Mutating a helical minibinder against a cyanobacterial SH3 domain

A tryptophan beside an acidic loop marked the site on the target, an SH3 domain-containing protein from Cyanophyceae. A 72-residue minibinder met this surface with two helices. All structures here were computed, so every effect on binding is a prediction rather than a measurement.

Target sequence: MNAPVKVRVIEAYTTPYPNPVKFEVGEQVSLGQRDDEYPGWIWVTASGGKEGWAPEVLLDIDASGSRATALETYSARELNTHEEEILTVYRELNEWYWVCNADGQMGWVPIKTVTRL

Starting binder sequence: NARSIWNEIQELRFPKRELMIEINRIKRAIEEEGLSEDSEEGRELQRLQREYQAVIERSRELKEELRELERQ

That tryptophan, target W53, lay against binder K16 and M20 on helix 1. Along the same helix, R13 touched target Y13, Y17 and W96 and formed a salt bridge with target E78. Helix 2 followed the acidic loop at target D36 and E37. Each mutant was made from the best design so far, and all mutations were in the binder.

The first mutant combined R13K, R17Y, M20F and L66E, and predicted affinity decreased sharply. No reliable complex emerged. M20 had nestled against target Q33, W43 and W53, where a rigid phenyl ring might fit less easily, but any of the mutations could have contributed.

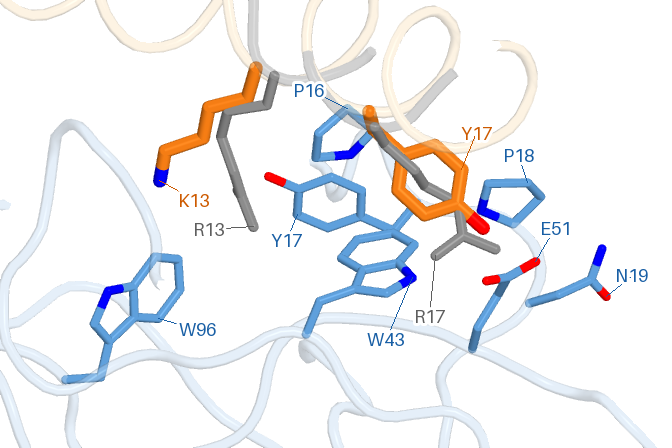
R13K and R17Y near target Y17, W43, E51 and W96, with old side chains gray, new ones orange and target residues blue. Each close-up shows one of several predicted models, with close polar atoms joined by dashes; the description keeps to bonds found in a majority of the models.

R13K with Y52E, R60T and K63S was also expected to reduce affinity greatly, and the binder's placement was uncertain. Helix 2 gained an acid and lost positive charges, including the lysine paired with target E37, which plausibly made it a poorer partner for the acidic loop.

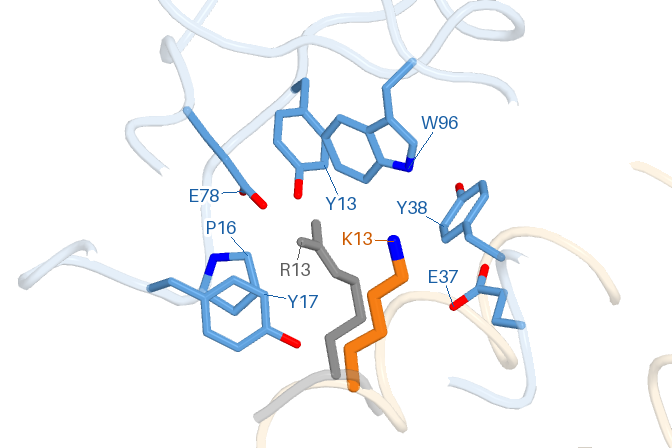
R13K among target Y13, Y17, E78 and W96.

Combining R13K, K16R, I21V and E70L brought another steep decrease in predicted affinity, with no dependable structure to inspect. Leucine could not replace the salt bridge from E70 to target K112. R13K was common to these mutants but always had company, leaving its own effect unresolved. The starting design was retained.

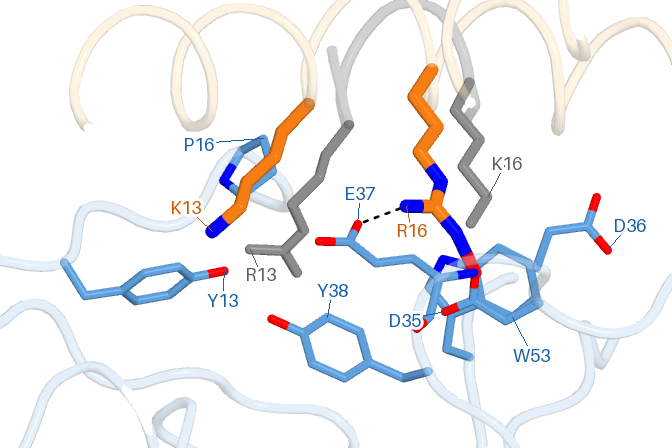
R13K and K16R near target Y13, D35, E37 and W53.

With R17H and I21A, predicted affinity increased. On helix 1, histidine preserved arginine's contact with target Y17 and its hydrogen bond to the backbone of target E51, while also reaching target W43. Alanine still touched target W43 and E51. Compact side chains may have fitted this aromatic patch more comfortably, and both mutations were carried forward.

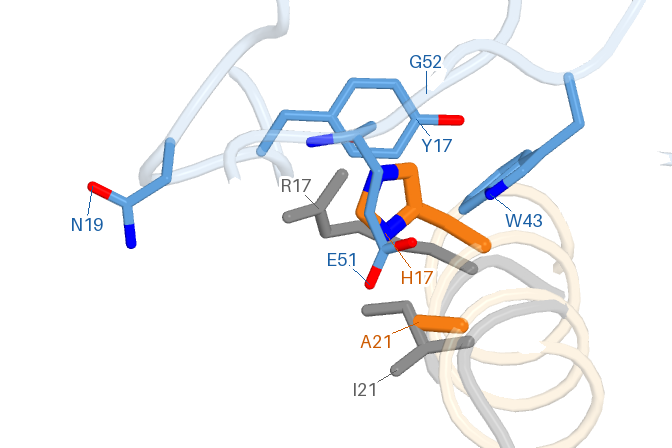
R17H and I21A beside target Y17, W43 and E51.

N7R, F14L, R60K and K63R together were expected to enhance affinity. Where asparagine had only grazed target E11, R7 formed a salt bridge. L14 kept the contact with target P16 and added target Y17, while K60 and R63 both gained packing against target E37. These gains apparently outweighed the contacts that H17 and A21 lost with target E51, and the mutant became the best design so far.

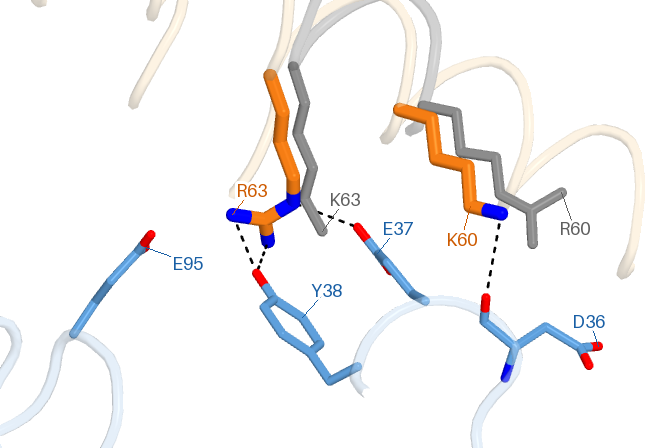
K63R and R60K alongside target D36, E37 and Y38.

Next came Q10M, Q53R and I56V, which increased predicted affinity. Glutamine 10 had scarcely reached target W96, whereas methionine settled against target Y13 and W96, as suits a flexible nonpolar chain among aromatic rings. V56 sat more closely against target D36 and E37, although R53 gave up a hydrogen bond to that aspartate. Elsewhere, binder N24 met target W43 and binder Q49 hydrogen-bonded to target Q33. All three mutations were kept.

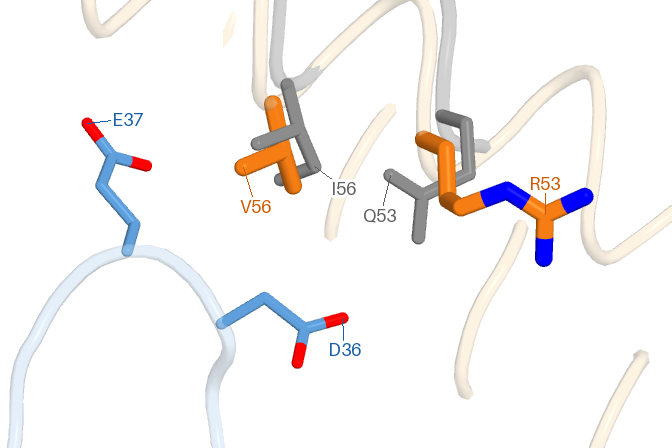
I56V and Q53R opposite target D36 and E37.

Y52A and L66I decreased predicted affinity and were dropped. On helix 2, Y52 had rested against target W53, which alanine did not reach. Because L66 had only brushed target K112, losing the aromatic contact seemed the likelier cause, though Q49 and K60 also lost contacts.

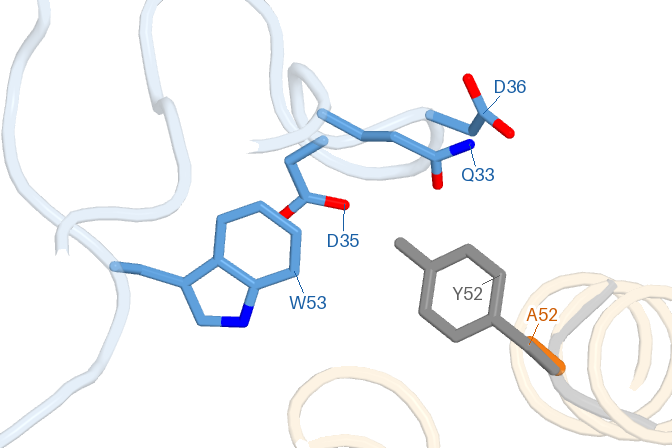
Y52A near target Q33, D36 and W53.

The mutant carrying R7K, I23L and R28I left predicted affinity essentially unchanged. Lysine maintained the salt bridge to target E11, suggesting that either positive side chain could serve. Positions 23 and 28 had been at the fringe of the interface, with little to lose. The best design so far stood.

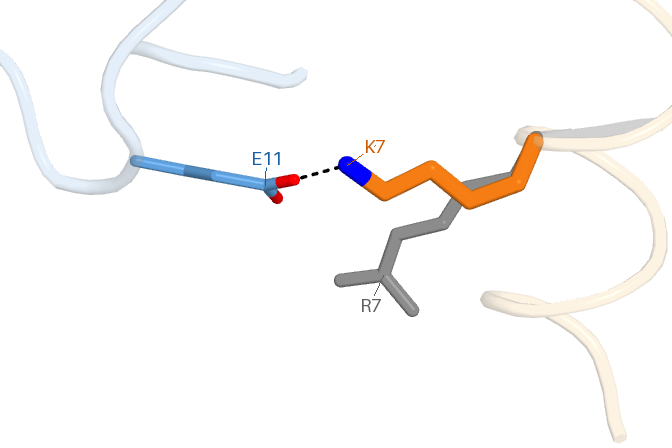
R7K beside target E11.

For L14Y, K16Q, N24D and L66N, the prediction was a large decrease in affinity, and the mutant was set aside. Its complex could not be modeled reliably. Neutral glutamine could not reproduce the salt bridges from K16 to target D35 and E37, a plausible cost alongside any disturbance of the packing by L14 and N24.

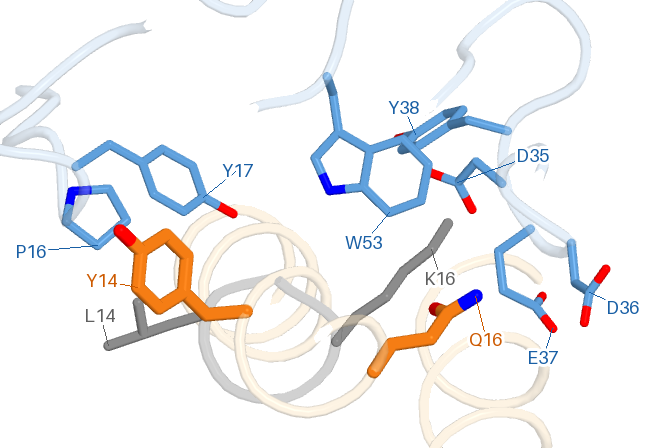
K16Q and L14Y with target P16, Y17, D35, E37 and W53.

K16R, R28I and E70Q were expected to reduce affinity and were not adopted. R16 still paired with target D35 and E37 but no longer lay against target W53, so conserving charge did not conserve fit. Q70 also gave up the salt bridge to target K112. Either loss could have mattered.

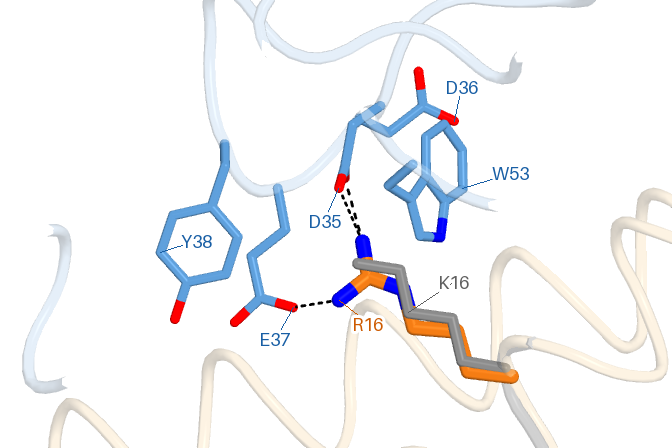
K16R among target D35, E37 and W53.

Introducing R3E, K16F, A21P and R63E decreased predicted affinity severely, and none was kept. Without a trustworthy complex, only chemistry offered explanations. Glutamates replaced the arginines paired with target E11 and E37, inviting repulsion. F16 removed another charge facing the acidic loop, and proline may have distorted helix 1.

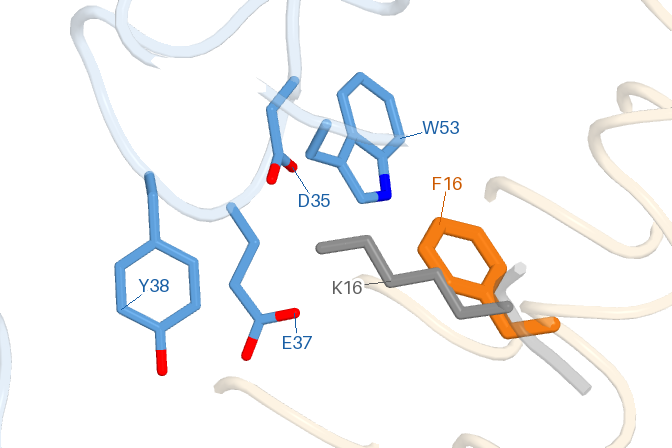
K16F, laid onto the earlier design's pose, near target D35, E37 and W53.

R7Y, R13F and R63M were expected to reduce affinity substantially. F13 retained a backbone hydrogen bond with target Y17 and contact with target W96, but lost arginine's polar links to target Y13 and E78. Y7 offered target E11 a hydrogen bond in place of a salt bridge, and M63 let go of target E37. A new salt bridge from binder R28 to target E51 evidently did not compensate, and the mutant was discarded.

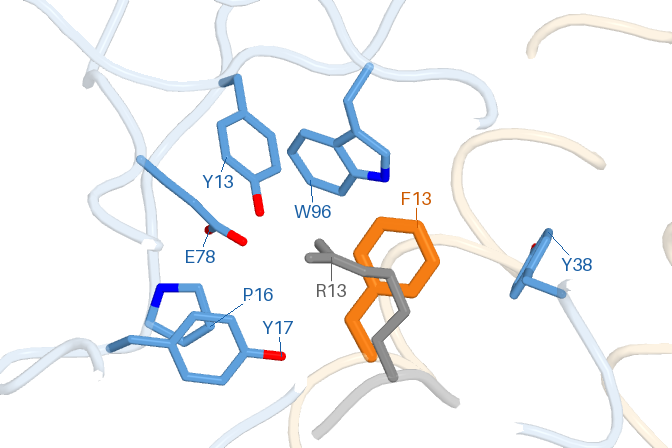
R13F surrounded by target Y13, Y17, E78 and W96.

After R3K, L14R, K16R and E70L, predicted affinity fell far below that of the best design so far. K3 lost arginine's hold on target E11 and the backbone of target K112. R14 traded packing against target P16 and Y17 for a hydrogen bond to that proline's backbone. R16 again left target W53, and L70 could not pair with target K112, so the cost was probably spread across the interface.

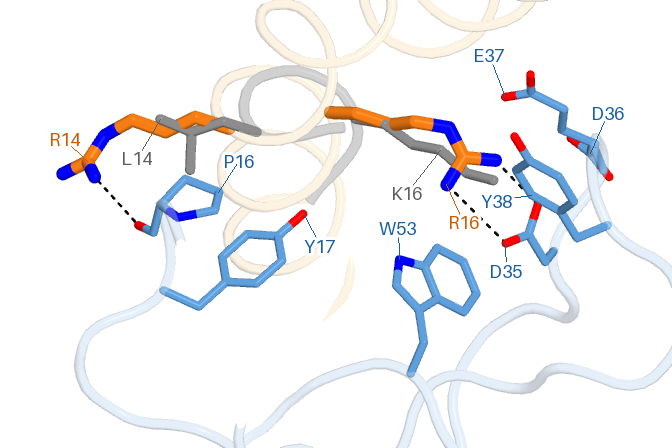
K16R and L14R near target P16, Y17, D35, E37 and W53.

A mutant with R13K, H17N, A21L and Q49E showed a decrease in predicted affinity and was passed over. K13 preserved the salt bridge to target E78 and the aromatic packing, but not the hydrogen bond to target Y13. N17 and L21 still touched target W43, although binder N24 no longer did, and positions 27 and 49 lost their hydrogen bonds to target Q33. These losses may have outweighed new contacts with target E51.

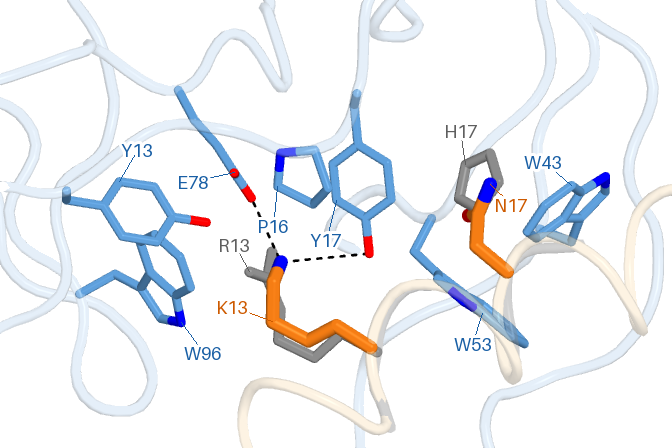
R13K and H17N with target Y13, Y17, W43 and E78.

R3Y, K27N and Y52I made little difference to predicted affinity and were not carried forward. Y3 lay against target E11 and hydrogen-bonded to it, but the salt bridges to that glutamate disappeared. So did the hydrogen bond from position 27 to target Q33 and the packing of position 52 against target W53. The contacts did not explain why this was tolerated.

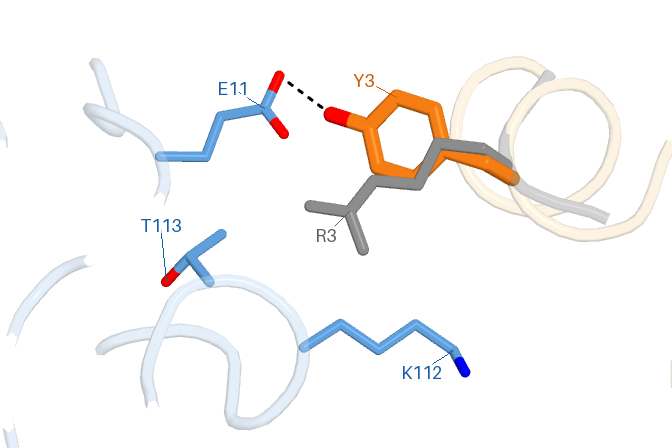
R3Y near target E11, K112 and T113.

With W6Y, R7L, R13H and K16R, predicted affinity decreased greatly, and the mutant was rejected. The smaller ring of Y6 no longer covered target P110, and L7 could not form a salt bridge to target E11. H13 found a hydrogen bond to target Y38 but lost target Y13, E78 and W96, while R16 once more missed target W53. Weaker packing and charge pairing along helix 1 probably both contributed.

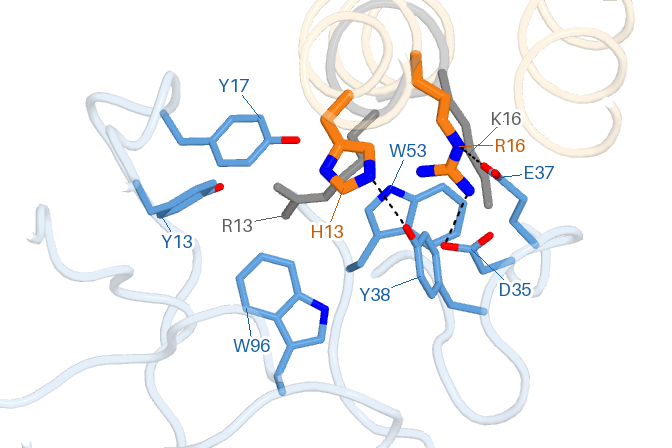
R13H and K16R among target Y13, Y17, E37, Y38, W53 and W96.

The best design overall came from the sixth mutant and carried N7R, Q10M, F14L, R17H, I21A, Q53R, I56V, R60K and K63R. Its interface was modeled with confidence, and the mutations together were expected to enhance affinity greatly over the start.

Final binder sequence: NARSIWREIMELRLPKHELMAEINRIKRAIEEEGLSEDSEEGRELQRLQREYRAVVERSKELREELRELERQ

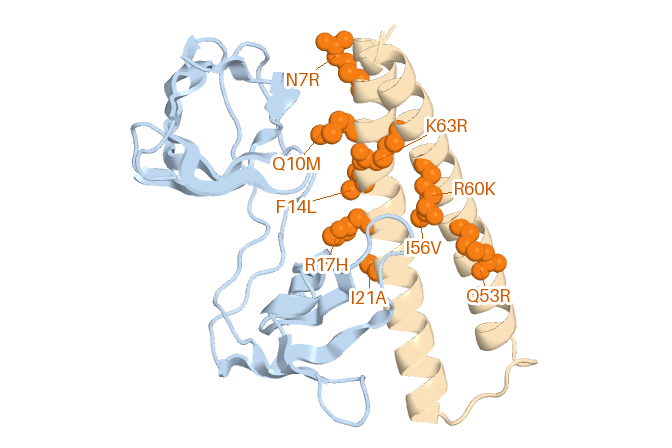
The final complex, with the target pale blue, the binder pale orange and side chains that differ from the start as orange spheres.

The predictions favored a binder whose first helix covered the target's aromatic and proline residues. This meant tryptophan at position 6 against target P110, nonpolar M10 against target Y13 and W96, and L14 against target P16 and Y17. Around target W43, it meant compact H17 and A21 beside flexible M20. Charge and packing met at R13, which linked target Y13, Y17, W96 and E78, and at K16, which paired with target D35 and E37 while resting on target W53.

Around this center, the favored designs matched the target's charges, with a basic residue at 7 for target E11, basic residues at 60 and 63 along the acidic loop, and glutamate at 70 for target K112. Positions 23, 27 and 28 appeared more forgiving. The predictions disfavored mutants that replaced R13 or K16, even with another positive residue, turned acids toward the acidic loop, or cut Y52 down to alanine. Because mutations always came in groups, each preference at a single position remained an inference.